# Reshaping a nanobody against corrinoid protein DSY3155

The target is the B12-binding N-terminal domain of corrinoid protein DSY3155 from Desulfitobacterium hafniense.

Target sequence: MIMSLLDELKQAIIDGDEDIVAELSQKAVDEDLDLVDTVQSGLVKGIEVVGTAWKEGEMFLPDVMMSAEAMKVGLAILEPEIAKKGMSEG

Starting nanobody, numbered sequentially along the chain: QLQLVESGGGLVQAGGSLRLSCTASGSAISMGWFRQGPGKEREFVAVIRVRSGKTYYVDSVKGRFTISRDNAKNTLYLQMNSLKSEDTAVYYCAATTYNDDDVRAYWGKGTRVTVSS

Folding the sequences together gives this model.
């Protein structure tokens, strides 16, 4: 199966792999993707899967914590770039 | 329908060591160990993220227990050193799978560890 960058980012959040999240977030910036969509369809969607699984007893709290840390890493890359585009475009 | 089979439990004197194994019938994103002591609720012991290898332990076992995984054998291990009587429990292998937003937890039947003084 071929996965899009946003699908890979979502998977990396679910895996709690902050290094991959950082790499893919920077790639989204470098490729000039829609960064708001990158946050929503990658990071947020990933953390929603994790949060739902935790509420349903299908995922363990330490796993959830690792996914949350990965999301912080992704946001640290994407949010400043979103702000720059908003300022430069007006 | 992930199946998990634990082995390696037994009777050991305090201060001793045991190595638990858990063989999985398929892929998981996370694998770990829980334990249930006599008259107690099941409690978390350790977890490993399959892809990244990152681990987390409950404080009471840090420095004494090591979780690891052999990807080729699809087998999870728990090396338990410096065992104490309070480590006496049934140890359960647990795993989390992920497919198309469906996250599911699976549990083994457990292997008994008894630590004698």
């Amino acid at each position: 199966m071929i996965m899009s960058l946003l699908d890979e980012l979502k998977q990396a959040i679910i895996d709690g792999d902050e290094d991959i999240v950082a790499e893919l977030s920077q790639k989204a910036v470098d490729e000039d993707l829609d960064l708001v969509d990158t946050v929503q369809s990658g990071l947020v969607k990933g953390i929603e899967v994790v949060g739902t699984a935790w509420k349903e007893g299908e995922m363990f709290l330490p796993d959830v914590m690792m996914s949350a840390e990965a999301m912080k890493v992704g946001l640290a890359i994407l949010e400043p770039e979103i702000a720059k585009k908003g300022m430069s475009e007006g | 329908q992930l199946q998990l089979v634990e082995s390696g439990g037994g009777l050991v004197q305090a201060g001793g060591s045991l190595r638990l194994s858990c063989t999985a019938s398929g892929s998981a994103i996370s694998m770990g160990w829980f334990r249930q002591g006599p008259g107690k609720e099941r409690e978390f012991v350790a977890v490993i993220r399959v892809r990244s290898g990152k681990t987390y332990y409950v404080d009471s076992v840090k420095g004494r227990f090591t979780i690891s995984r052999d990807n080729a054998k699809n087998t999870l291990y728990l090396q338990m050193n410096s065992l104490k009587s309070e480590d006496t429990a049934v140890y359960y292998c647990a795993a989390t799978t992920y497919n198309d937003d469906d996250v599911r937890a699976y549990w083994g039947k457990g292997t008994r560890v008894t630590v004698s003084s």

Nothing here is measured in a laboratory: every structure and every effect on binding is a computed prediction.

## 1. R51H, T55I, Y98I and R104Y

For R51H, T55I, Y98I and R104Y together, predicted binding is lower than for the starting design. Binder H51 still touches target D15 but lacks arginine's salt bridge, and binder I98 keeps only target I14, where tyrosine also reaches Q11. Binder positions 55 and 104 remain marginal. The lost charge pair and reduced packing are plausible causes, though neither is isolated. The starting design remains the running best.

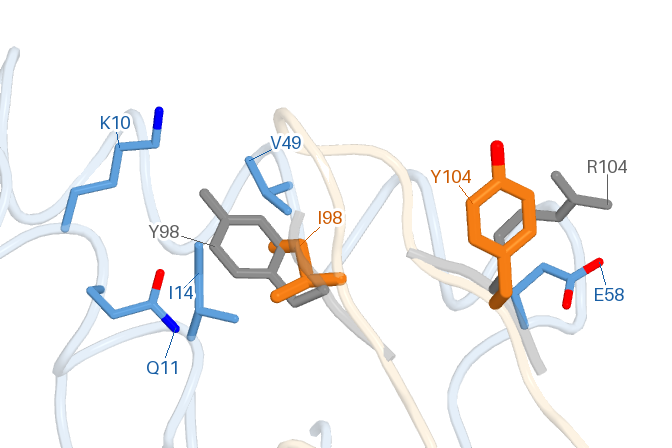
Y98I and R104Y, with old side chains in gray, new ones in orange and target residues, including Q11, I14 and E58, in blue. The close-ups each come from a single predicted structure, whose polar contacts are dashed; only those that persist from model to model count as bonds in the text.

## 2. R49K and V103I

If R49K with V103I is tested, it is expected to come out far ahead of the running best. Binder K49 preserves the salt bridge to target D63 and the hydrogen bond to the D15 backbone, while giving up the one to the I14 backbone. At binder position 103, valine lies against target A53 and E58, whereas isoleucine meets V49, A53 and M59.

The extra carbon may fill this nonpolar patch better, and lysine may fit its site more easily than bulkier arginine. Both replacements are carried forward, with the credit shared.

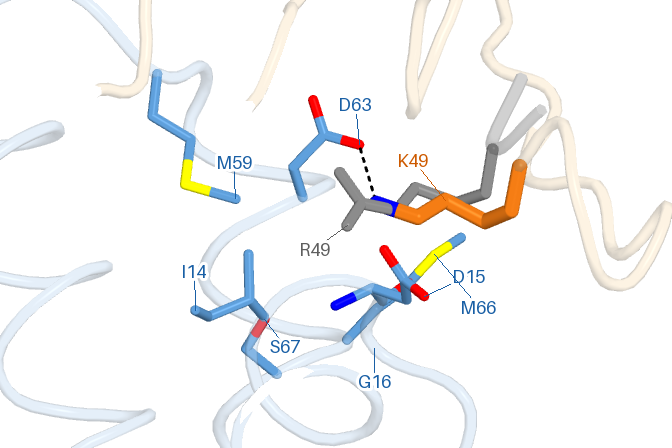
R49K among target residues including I14, D15, D63 and M66.

## 3. R51S, Y98E, D102V and I103V

Carrying R51S, Y98E, D102V and I103V, the binder is predicted to attach about as firmly as the running best. Binder V103 loses target V49, but binder S51 and E98 gain hydrogen bonds to target D17 and Q11, respectively. Binder position 102 has no lasting contact either way. The gains may offset the loss, or isoleucine may matter less than its contacts suggest. None of these replacements is kept.

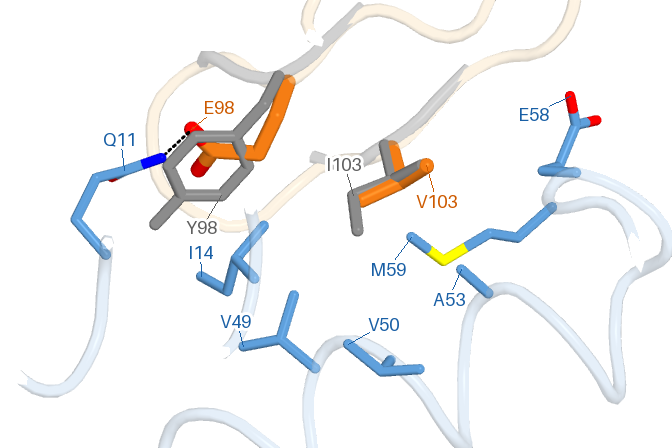
I103V and Y98E with target Q11, I14, V49, A53 and M59.

## 4. A105S

The modelled grip of the A105S mutant neither tightens nor loosens appreciably. Like alanine, serine rests against target E58 and F60, and it adds a side-chain hydrogen bond to E58, although a bond between the two backbones disappears. Exchanging one hydrogen bond for another probably yields little. The running best keeps alanine.

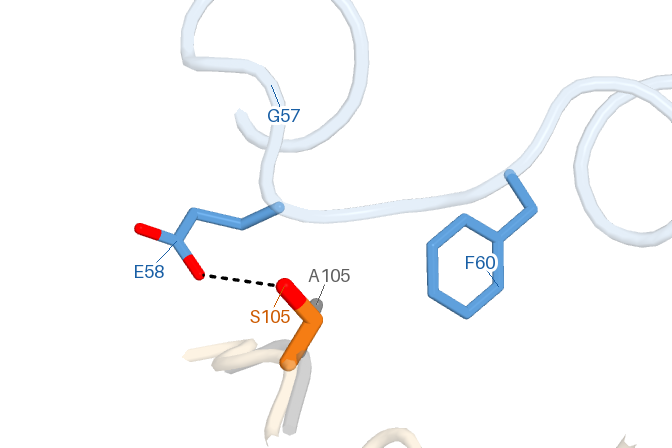
A105S beside target G57, E58 and F60.

## 5. Y98L

The predicted change in binding for Y98L is essentially none. Tyrosine lies against target Q11 and I14, which leucine only grazes. Elsewhere, contacts appear between binder R51 and target D15, binder K54 and target D17, and binder T96 and target F60. The aromatic ring seems dispensable, perhaps because these adjustments compensate. The running best is unchanged.

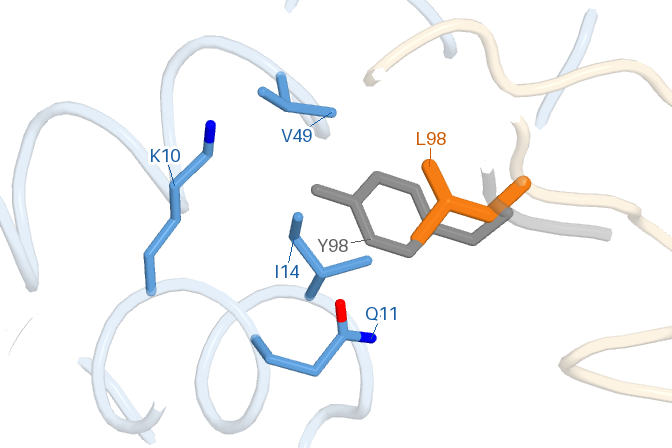
Y98L with target K10, Q11, I14 and V49.

## 6. D101E

For D101E, computed binding to the target is lower. Aspartate forms a salt bridge with target K10 while nestling against V49. Glutamate pairs with both K10 and K45 of the target but leaves V49. The shorter side chain's close fit may be worth more than a second salt bridge, since exposed charge pairs compete with water and restrain flexible side chains. Aspartate stays.

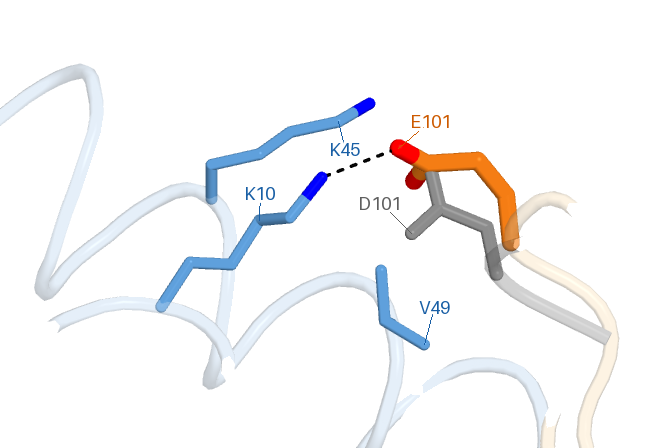
D101E near target K10, K45 and V49.

## 7. Y98L and N99R

If Y98L with N99R is tested, the prediction is that it should finish about level with the running best. Binder L98 holds target I14 but releases Q11, and binder position 99 finds no steady partner as either residue. Binder T96 gains contact with target F60, while binder K49 loses its hydrogen bond to the target D15 backbone. A positive charge apparently adds little without an acid to pair with. Neither replacement is adopted.

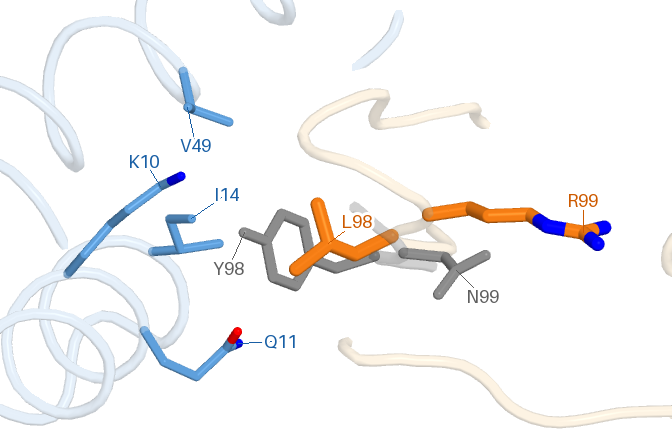
Y98L and N99R, shown with target K10, Q11, I14 and V49.

## 8. K54N, T96H, D101Q and A105H

Carrying K54N, T96H, D101Q and A105H, the binder is expected to attach less firmly. Both histidines add contacts: binder H96 meets target M59, F60 and D63, and binder H105 makes further hydrogen bonds around target G57 and E58. However, binder N54 trades salt bridges with target E18 and D19 for a hydrogen bond to D17. Binder Q101 has only a hydrogen bond to target K10 and loses V49.

The change at position 101 echoes D101E and is a reasonable suspect, though burying polar histidines could also be costly. The whole set is dropped.

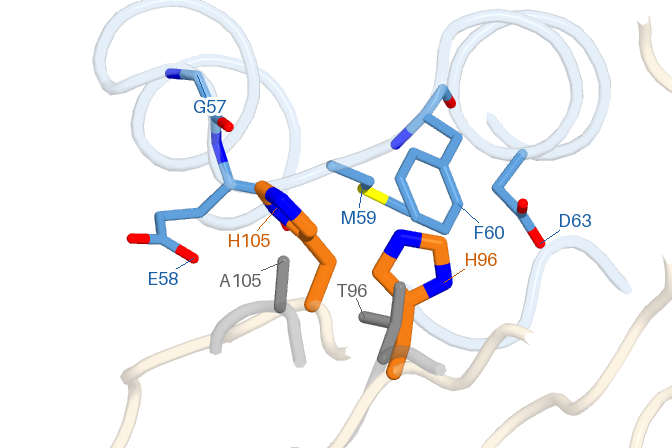
A105H and T96H with target G57, E58, M59, F60 and D63.

## 9. R51V, K54S, T96L and A105S

The predicted grip of the mutant with R51V, K54S, T96L and A105S tightens slightly. Where threonine only skims the target, binder L96 settles against M59, F60 and D63. Binder S105 hydrogen-bonds to target E58, binder V51 remains peripheral, and binder S54 gives up the salt bridges to target E18 and D19.

Leucine suits methionine and phenylalanine neighbours, and A105S alone has little effect, so nonpolar packing is a plausible but unproven explanation. All four replacements enter the running best.

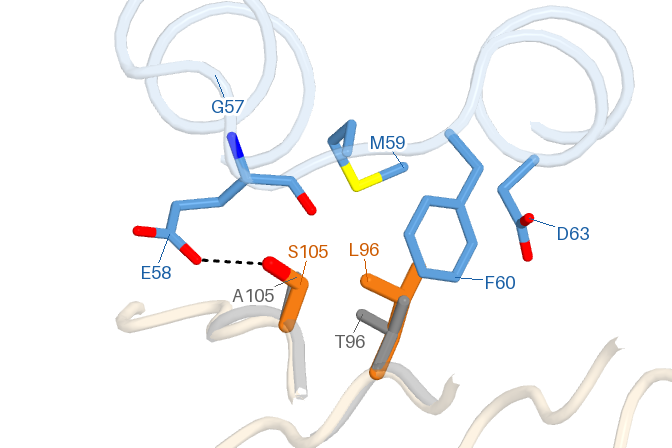
A105S and T96L with target G57, E58, M59, F60 and D63.

## 10. Y98L

The computed change in binding for Y98L is now a slight increase. Leucine retains target I14 and lets go of Q11. Elsewhere, binder R104 gains a salt bridge to target E58 and binder Y56 meets target P62. Against that, binder D102 approaches the like-charged target E56, and binder K49 loses its hydrogen bond to the target D15 backbone.

Leucine's own contacts do not explain the gain, but a replacement that is neutral in one sequence can evidently help a little in another. Y98L is carried forward.

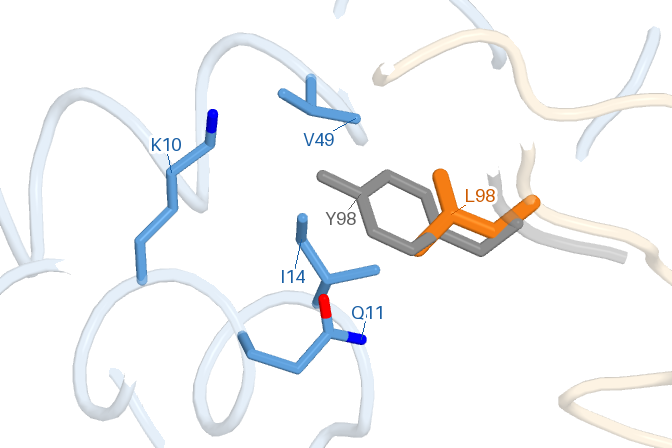
Y98L alongside target K10, Q11, I14 and V49.

## 11. S52T

For S52T, predicted binding holds roughly steady. Threonine, larger by a methyl group, leans on target D17, which serine only brushes. Binder V51 also closes on target D15, but the salt bridge from binder R104 to target E58 is lost. These shifts may cancel, and serine stays.

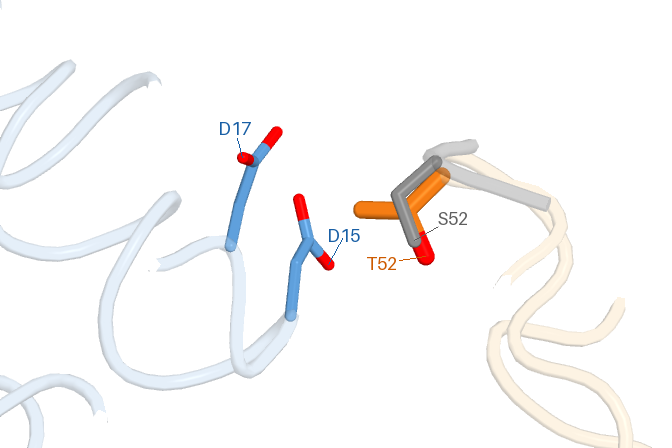
S52T beside target D15 and D17.

## 12. I29Y, S30Y, A94M and L96Y

If the mutant with I29Y, S30Y, A94M and L96Y is tested, it is expected to fall far behind the running best. It cannot be placed reliably on the target, so its contacts are unknown. Beforehand, binder S30 hydrogen-bonds to target D63, binder A94 and L96 touch target F60, and binder I29 grazes target I14 and D15. Enlarging all four may overcrowd a closely fitted surface, though no single replacement can be blamed. None is kept.

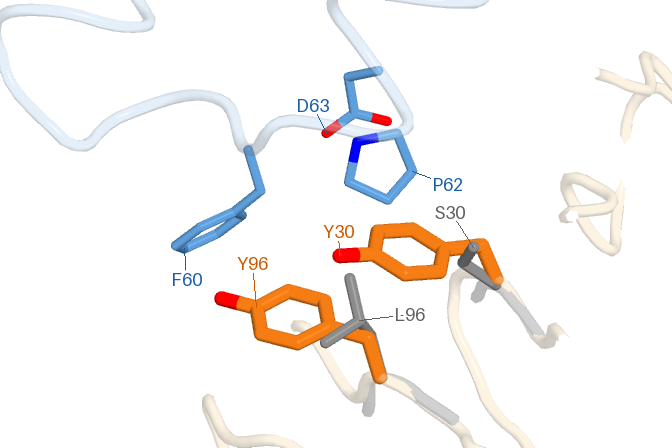
L96Y and S30Y with target F60, P62 and D63, the old binder superimposed on the new pose.

## 13. L96R

Carrying L96R, the binder is predicted to attach far less firmly. Arginine still touches target M59, F60 and D63, and even adds a salt bridge to D63 and a hydrogen bond to the E58 backbone. Yet binder S30 loses its hydrogen bond to target D63, and binder Y56 leaves target P62. The likely cost is stripping water from a large charged group in a partly nonpolar site while disturbing its neighbours. Leucine is retained.

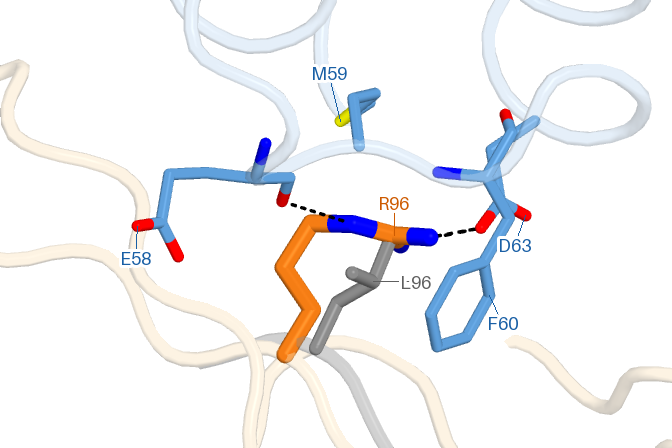
L96R among target E58, M59, F60 and D63.

## 14. A28G, V51R, S52T and N99R

With A28G, V51R, S52T and N99R, the modelled grip is neither noticeably tighter nor looser. Binder R51 forms a salt bridge with target D15, which valine hardly reaches, while binder R104 loses its bridge to target E58. Binder T52 makes only glancing contact, and positions 28 and 99 still have no steady partner. One charge pair may simply substitute for another. The running best stands.

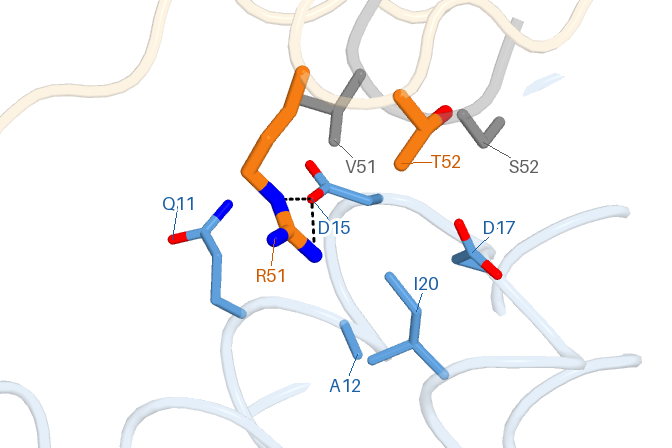
V51R and S52T with target residues including D15, D17 and I20.

## 15. A28G and S52T

The predicted change in binding for A28G with S52T is negligible. Binder position 28 remains without lasting contact, and binder T52 again rests on target D17. Small packing contacts shift elsewhere, and binder R104 loses its salt bridge to target E58, apparently with no net benefit. Neither replacement is kept.

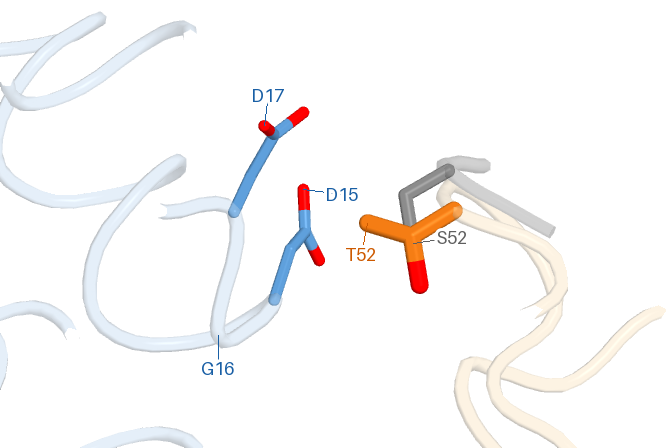
S52T next to target D15, G16 and D17.

## What this target wants from a binder

The best design is mutant 10, which carries R49K, R51V, K54S, T96L, Y98L, V103I and A105S. Its interface is modelled with confidence, and its predicted binding is far better than that of the start.

Final sequence: QLQLVESGGGLVQAGGSLRLSCTASGSAISMGWFRQGPGKEREFVAVIKVVSGSTYYVDSVKGRFTISRDNAKNTLYLQMNSLKSEDTAVYYCAALTLNDDDIRSYWGKGTRVTVSS

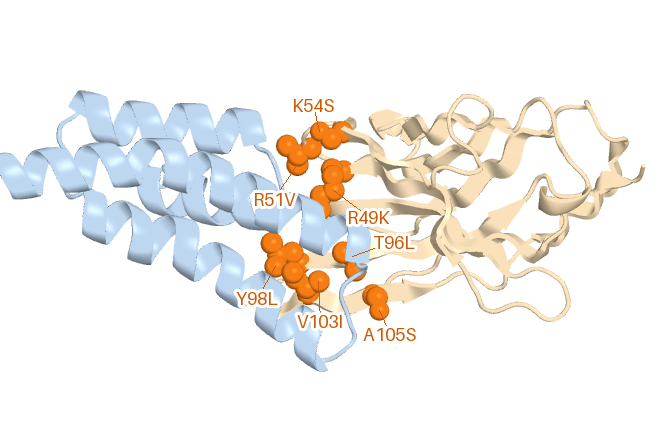
The final complex, with the target pale blue, the binder pale orange and side chains that differ from the start as orange spheres.

The predictions favor close, largely nonpolar packing around the target's M59 and F60 loop. Binder F34, A94, L96 and W107 surround target F60, while binder F44 and Y56 cover target P62. Binder I103 spans target V49, A53 and M59, and leucine suffices at binder position 98 to cover target I14. The largest predicted gain comes from I103 and K49 together.

Around this core, the favored design places polar groups precisely: binder K49 and the small S30 at target D63, the short acid D101 at target K10, and alanine or serine at binder position 105 beside target E58. Binder positions 28, 51, 52 and 99 appear tolerant.

The predictions argue against arginine at binder position 96, lengthening D101, and adding bulk at positions 29, 30, 94 and 96 together. An added salt bridge does not by itself improve predicted binding here, and fit appears to matter more.